# Tuning a nanobody against a PIN domain protein

The target is a PIN domain-containing protein from Xanthomonadales.

Target sequence: MSAQPPRIVLDSNVCLDLFAFQAPDLAPLLAALHSGAIEAVTDVECRAEWQRVLTYPQLKLDPAARERSLLDYDRWLRVLAHDADAQTVALPRCADPDDQKFLELALAANARWLLTRDHALLVLGRRTARAGLFEILTARAWVALRNLRGDTATPA

Starting nanobody, numbered sequentially along the chain: QVQLVESGGGLVQAGASLRLSCAASGSGLDLDPNVMGWYRQAPGKQRELVAAISIFTGRTNYADSVKGRFTISRDRAKNMVYLQMNSLKPEDTAVYYCNFILDEDYDDGGSWGQGTQVTVSS

This is the structural model for those sequences.
Amino acid sequence: MSAQPPRIVLDSNVCLDLFAFQAPDLAPLLAALHSGAIEAVTDVECRAEWQRVLTYPQLKLDPAARERSLLDYDRWLRVLAHDADAQTVALPRCADPDDQKFLELALAANARWLLTRDHALLVLGRRTARAGLFEILTARAWVALRNLRGDTATPA
Amino acid sequence: QVQLVESGGGLVQAGASLRLSCAASGSGLDLDPNVMGWYRQAPGKQRELVAAISIFTGRTNYADSVKGRFTISRDRAKNMVYLQMNSLKPEDTAVYYCNFILDEDYDDGGSWGQGTQVTVSS
Repeated sequence: MSAQPPRIVLDSNVCLDLFAFQAPDLAPLLAALHSGAIEAVTDVECRAEWQRVLTYPQLKLDPAARERSLLDYDRWLRVLAHDADAQTVALPRCADPDDQKFLELALAANARWLLTRDHALLVLGRRTARAGLFEILTARAWVALRNLRGDTATPA
Repeated sequence: QVQLVESGGGLVQAGASLRLSCAASGSGLDLDPNVMGWYRQAPGKQRELVAAISIFTGRTNYADSVKGRFTISRDRAKNMVYLQMNSLKPEDTAVYYCNFILDEDYDDGGSWGQGTQVTVSS
């Protein structure tokens, strides 16, 4: 066990499910974060989106839930500095340009997974996986495949 | 738009085997590298995930109620996913569906197929 934990990038909608809505079916993902079996990473641009998303009125978050979500994100996601221009050449282009930064972060961090609910990102997973970069999965798909015996923190 | 077509269901006796097939068709869909699941829904119950497979890596996982009896597999070249169901029990009676594992809260029926009925008589 010589290597750092594998890195994971969480789209804002997955962070909402984990920290704001506390979805019970994602408990194994949260346990993997808490145990250090995976390292969640972010950057300044992705964190800025997170801050904006928490203010959206359709989420109907009260101020306490918003503050808790901000604190949880900053506790469990490590902010990385990276040169996005040098690292985006190999990436597919997302049909939603607001999501391109998650692909750039995943490449720069050498992440193993990008988790999202967005179809515009999910359809790119073939190209990123075949290029040897990272997988793009829903959080539920990631949880559904996990076996905690020796590889991840999530129990079987 | 993607269409998922399940087949291979039927009426069988307890202890029998069935093999379900899931064909994905339509423009733009590629099973690789997605994660696919077999779900089942008994009358009056919620749809439940019973098996999952990563198409790219071949990694699988199963619900405890089917582990050791059911085997999920894929054929990447044919865009097919299969569920081999052995030692069937009356409790396995349900409509079986395949789908990508995409929704976090509810399955809203966006890309769901018609399903295939499996009935296991005692």

Every structure and binding outcome here comes from computer models of the two proteins together, and none is measured.

## CDR1 and CDR3

Problem: The binder's D30 forms a salt bridge with target R126. What does D30->L do?

Solution: Predicted binding is about unchanged, so the starting design remains our template, the running best. L30 finds no steady partner, but the binder shifts and its N34 hydrogen-bonds to the backbone of target I136, perhaps compensating.

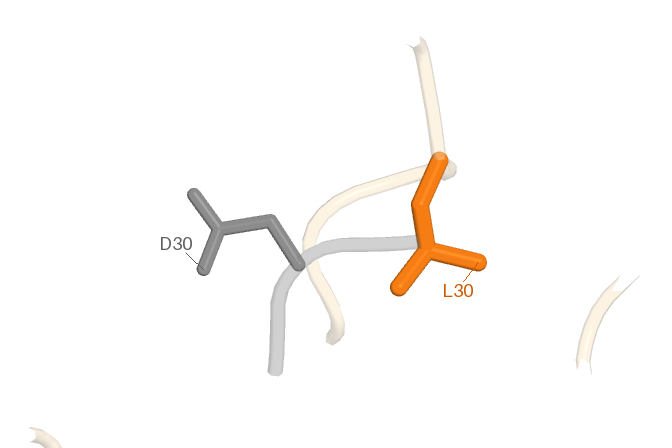
D30->L, with the old side chain gray and the new one orange; target residues, blue in other close-ups, are too distant to draw. Here and below, any dashes link polar atoms that lie close in one sampled model; some don't hold up in repeat predictions, and the text doesn't count them.

Problem: In CDR3, D103 only grazes target R140. How does D103->F fare?

Solution: It is predicted to weaken binding. The binder moves, and F103 makes no lasting contact, so the swap seems to give up a charge for nothing.

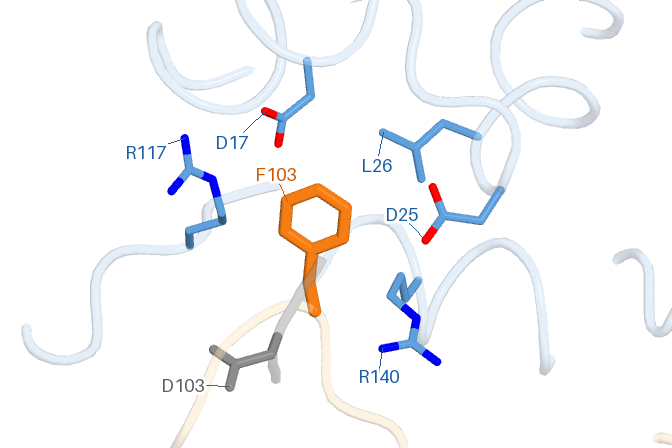
D103->F, with target D17, R117 and R140.

Problem: The binder's D32 brushes target R126, while its D105 has no steady contact. What comes of D32->G + D105->E?

Solution: A predicted gain makes this design the template. In a shifted pose, G32 forms a backbone-to-backbone hydrogen bond with target V123, and E105 a salt bridge with target R117. Glycine's flexibility and glutamate's reach could each help, but their effects cannot be separated.

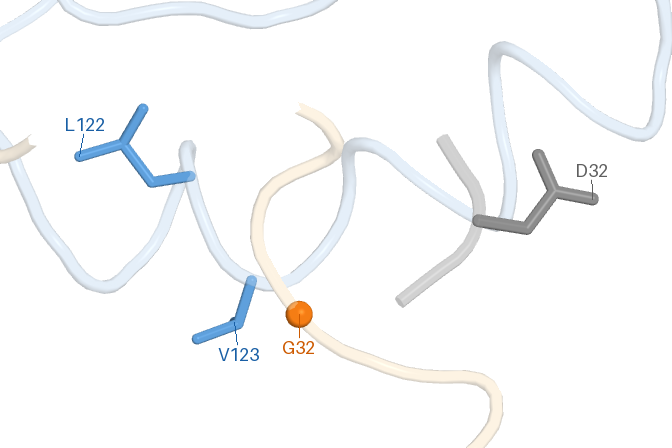
D32->G, with target L122 and V123.

## Around the target's H119–R130 stretch

Problem: In CDR2, F56 rests against target A129. Does F56->Y make a difference?

Solution: The swap is predicted to strengthen binding and joins the template. Y56 keeps that contact and also packs against and hydrogen-bonds to target R130. The added hydroxyl probably suits this polar neighbor.

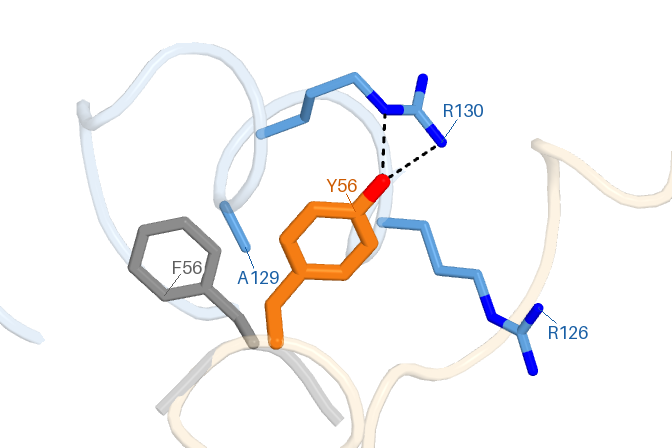
F56->Y, with target R126, A129 and R130.

Problem: The binder's P33 sits on target L122, and its backbone hydrogen-bonds to target R126. What happens with P33->L?

Solution: The result is a predicted loss. L33 merely skims target H119, and binder Y56 loses its hydrogen bond, although binder D30 gains a salt bridge to R126. Proline's rigid ring may hold CDR1 in shape.

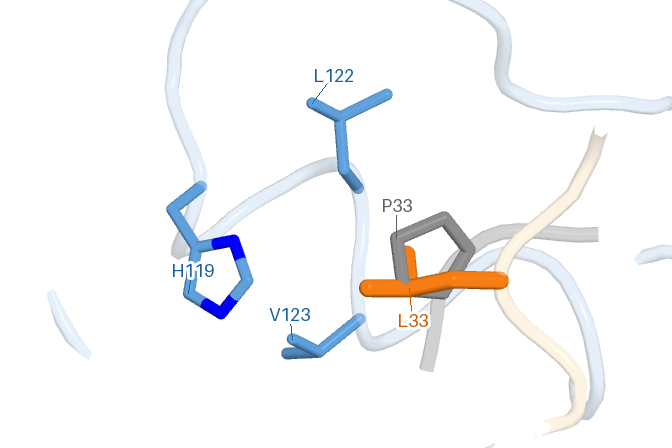
P33->L, with target H119, L122 and V123.

Problem: Binder P33 has those same contacts, and D103 now forms a salt bridge with target R117, close to the target's acidic D17. What about P33->L + D103->F?

Solution: Predicted binding falls sharply, and the binder cannot be placed with confidence. Each swap has already been unfavorable alone, so both plausibly contribute.

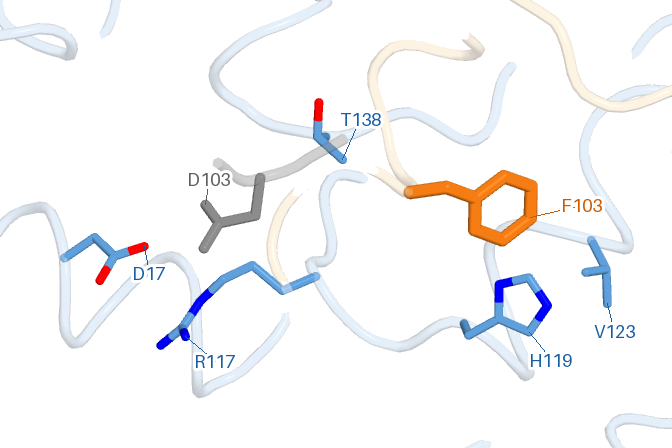
D103->F overlaid on the earlier pose, with target D17, R117 and H119.

Problem: The binder's G32 makes backbone hydrogen bonds with target V123 and R126, and its S54 hydrogen-bonds to target E135. Where does G32->I + S54->G lead?

Solution: It leads to a large predicted loss. The pose changes, those bonds vanish, and binder Y56 lets go of target R130. Isoleucine may crowd a close backbone approach, and glycine lacks serine's hydroxyl; either could be responsible.

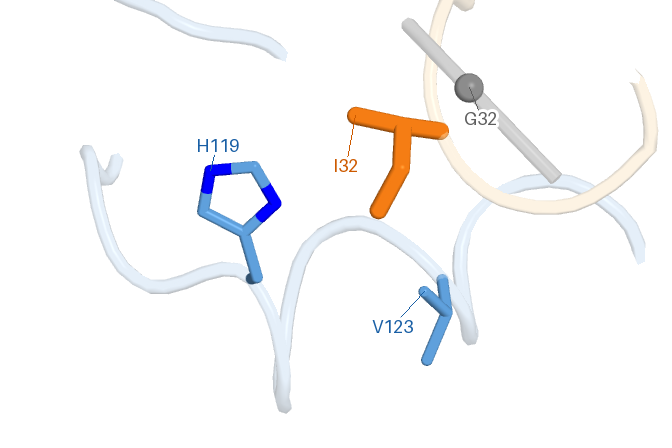
G32->I, with target H119 and V123.

Problem: Binder L31 leans on target R127, and binder T60 lightly touches target L145. Does L31->I + T60->V matter?

Solution: The prediction hardly moves, and the template stays. I31 grazes target V123 and R127, and V60 grazes target L145 and R149, suggesting that these similar-sized replacements bear little load.

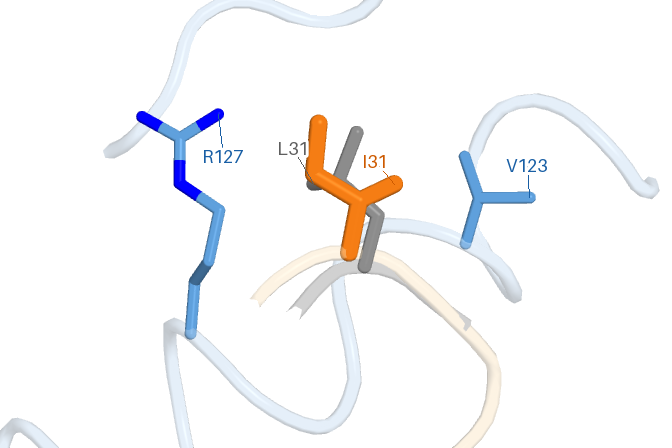
L31->I, with target V123 and R127.

## Contacts across the three loops

Problem: Binder D103 packs against target R117 and pairs with its charge. What is the effect of D103->E?

Solution: Binding is predicted to weaken. E103 holds no steady contact, and the binder shifts, losing hydrogen bonds from its P33, S54 and Y56. Since the charge is preserved, the extra length is the likely difficulty.

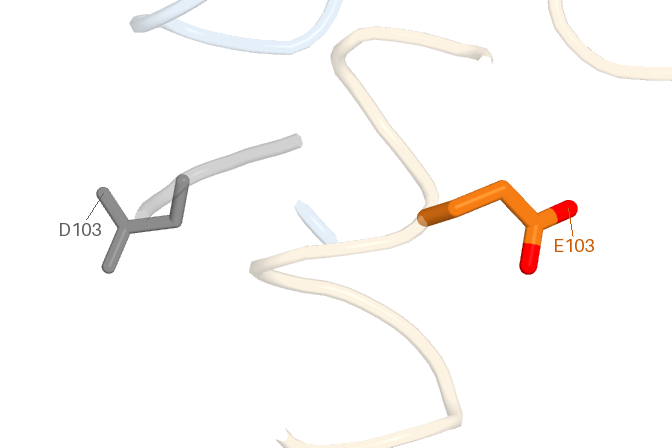
D103->E, with no target residue near enough to draw.

Problem: Binder T57 lies against target E135. Binder I101 contacts target R140 and A141 and makes a backbone hydrogen bond to T138. How does T57->G + I101->R turn out?

Solution: The predicted loss is large, with no reliable pose. Arginine might be repelled by target R140, and glycine removes a packing side chain, but neither swap is tested alone.

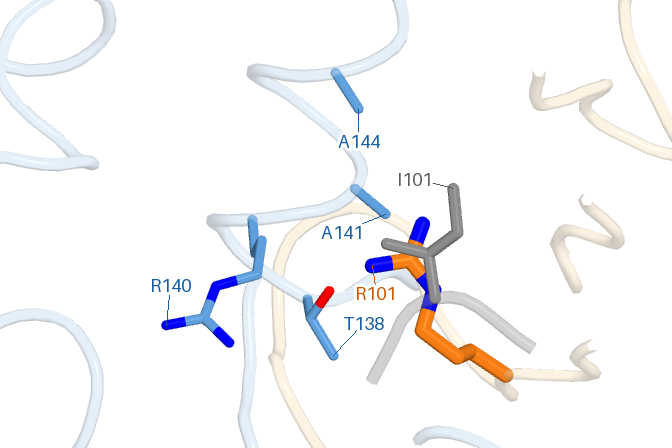
I101->R overlaid on the earlier pose, with target T138, R140 and A141.

Problem: Binder L31 still rests on target R127. What does L31->I do by itself?

Solution: Predicted binding holds about level, so the template keeps leucine. I31 packs against target V123 and R127, and either hydrophobic shape appears to serve.

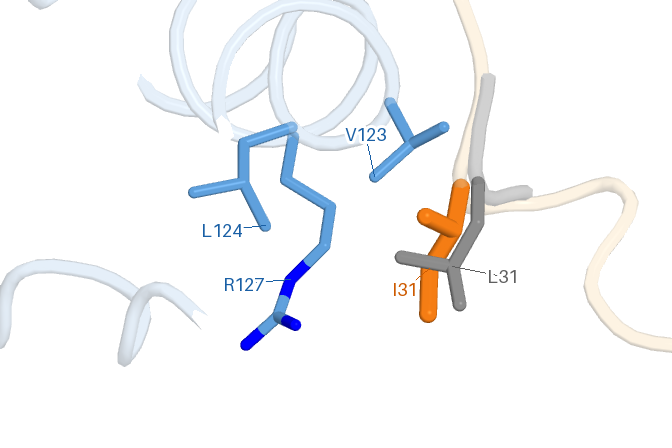
L31->I, with target V123, L124 and R127.

Problem: Binder Y56 contacts target A129 and R130, hydrogen-bonding to the latter. What follows from Y56->E?

Solution: This design brings a predicted gain and becomes the template. E56 keeps both contacts and forms salt bridges with target R126 and R130, while binder I55 settles against R126. Matching two arginines with a carboxylate apparently outweighs the loss of binder P33's backbone hydrogen bond.

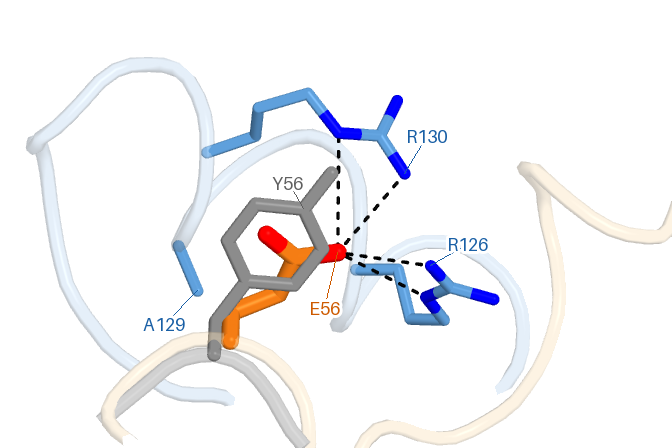
Y56->E, with target R126, A129 and R130.

## Beside the target's arginines

Problem: In this template, binder D103 packs against target R117. How does D103->F fare here?

Solution: It is predicted to weaken binding greatly, and no trustworthy pose emerges. The bulky ring may not fit where this loop holds it.

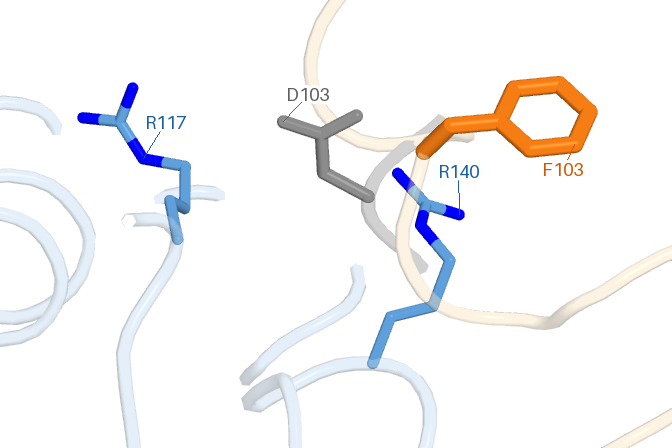
D103->F, with target R117 and R140.

Problem: Binder L102 lies on target T138, next to the contact between binder D103 and target R117. What does L102->G + D103->F give?

Solution: The prediction is roughly a tie, and the template is kept. G102 only brushes target T138 and R140, while F103 packs against target H119 and L122. Compared with the previous design, glycine offsets the penalty, perhaps by letting the loop turn the ring toward a different surface.

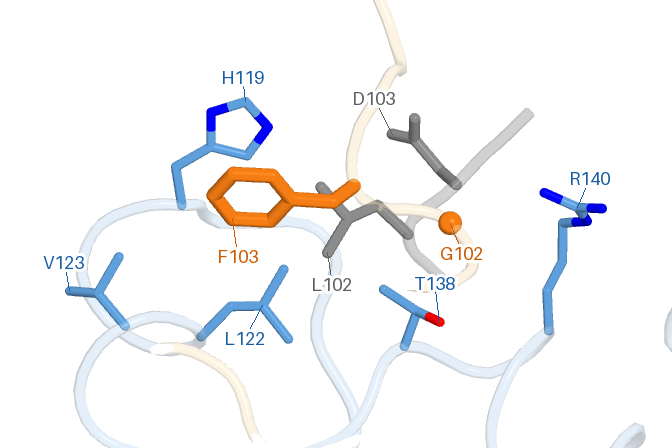
L102->G + D103->F, with target H119, L122, T138 and R140.

Problem: Binder E56 forms salt bridges with target R126 and R130. What happens with E56->R?

Solution: A steep predicted loss follows, leaving the binder's placement uncertain. A positive charge facing two arginines is probably repelled.

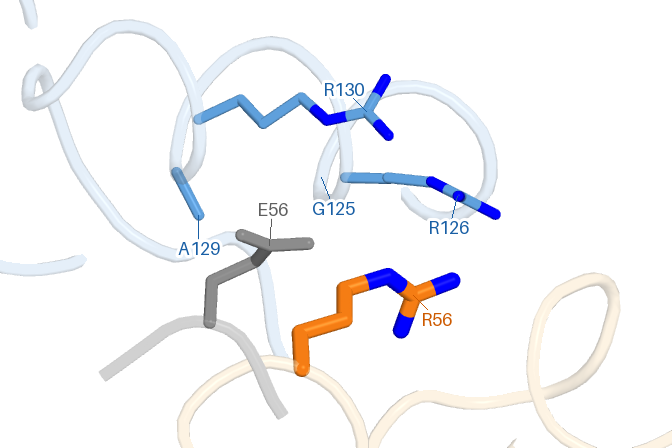
E56->R, with target R126, A129 and R130.

Problem: Binder P33 now nestles against target L122 and V123. What does P33->N change?

Solution: It is predicted to weaken binding severely. The binder shifts, N33 lands on target G125 and R126, and binder N34 loses its contact with R126 and its hydrogen bond to target E135. As with leucine, removing proline seems to disturb contacts beyond its own.

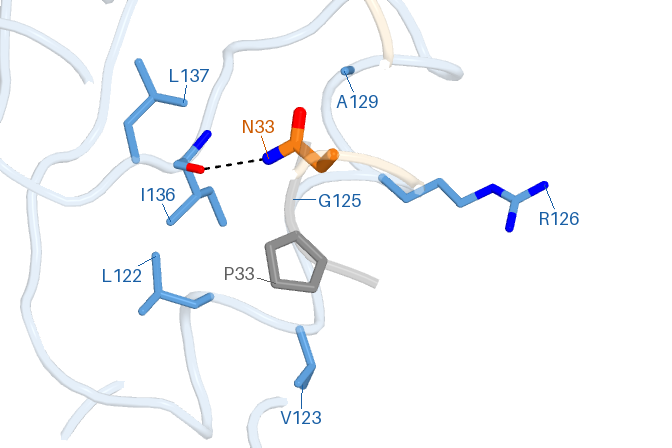
P33->N, with target L122, V123, G125 and R126.

## The whole interface

The best design carries D32->G + F56->E + D105->E, a large predicted gain over the start, and its interface is modeled with confidence.

Final sequence: QVQLVESGGGLVQAGASLRLSCAASGSGLDLGPNVMGWYRQAPGKQRELVAAISIETGRTNYADSVKGRFTISRDRAKNMVYLQMNSLKPEDTAVYYCNFILDEEYDDGGSWGQGTQVTVSS

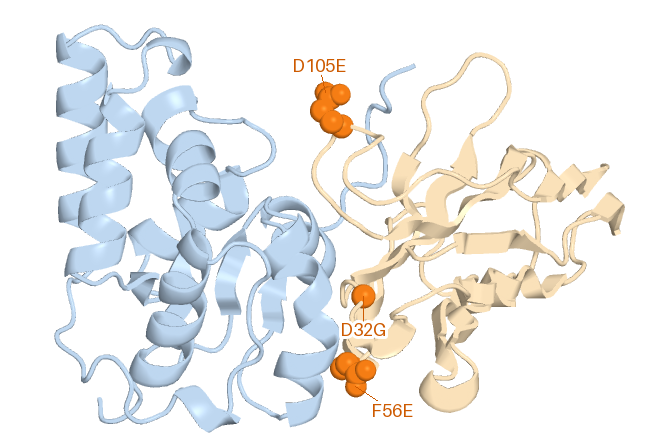
The final complex, with the target pale blue, the binder pale orange and side chains that differ from the start as orange spheres.

The predictions favor an acidic side chain at binder position 56, facing target R126 and R130: glutamate beats tyrosine, which beats phenylalanine. They also favor the binder's rigid P33 against target L122 and V123, and its short D103 beside target R117. Binder G32 and E105 help as a pair, though neither is among the final model's main contacts.

Around these, the binder's polar N34 and S54 hydrogen-bond to target E135, and its hydrophobic V35 and I101 cover target A141, although no design isolates their contributions. Binder position 31 accepts leucine or isoleucine.

In the binder, the predictions argue against a positive charge at 56, replacing P33, or enlarging 103 while L102 remains. The pairs G32->I + S54->G and T57->G + I101->R are also best avoided.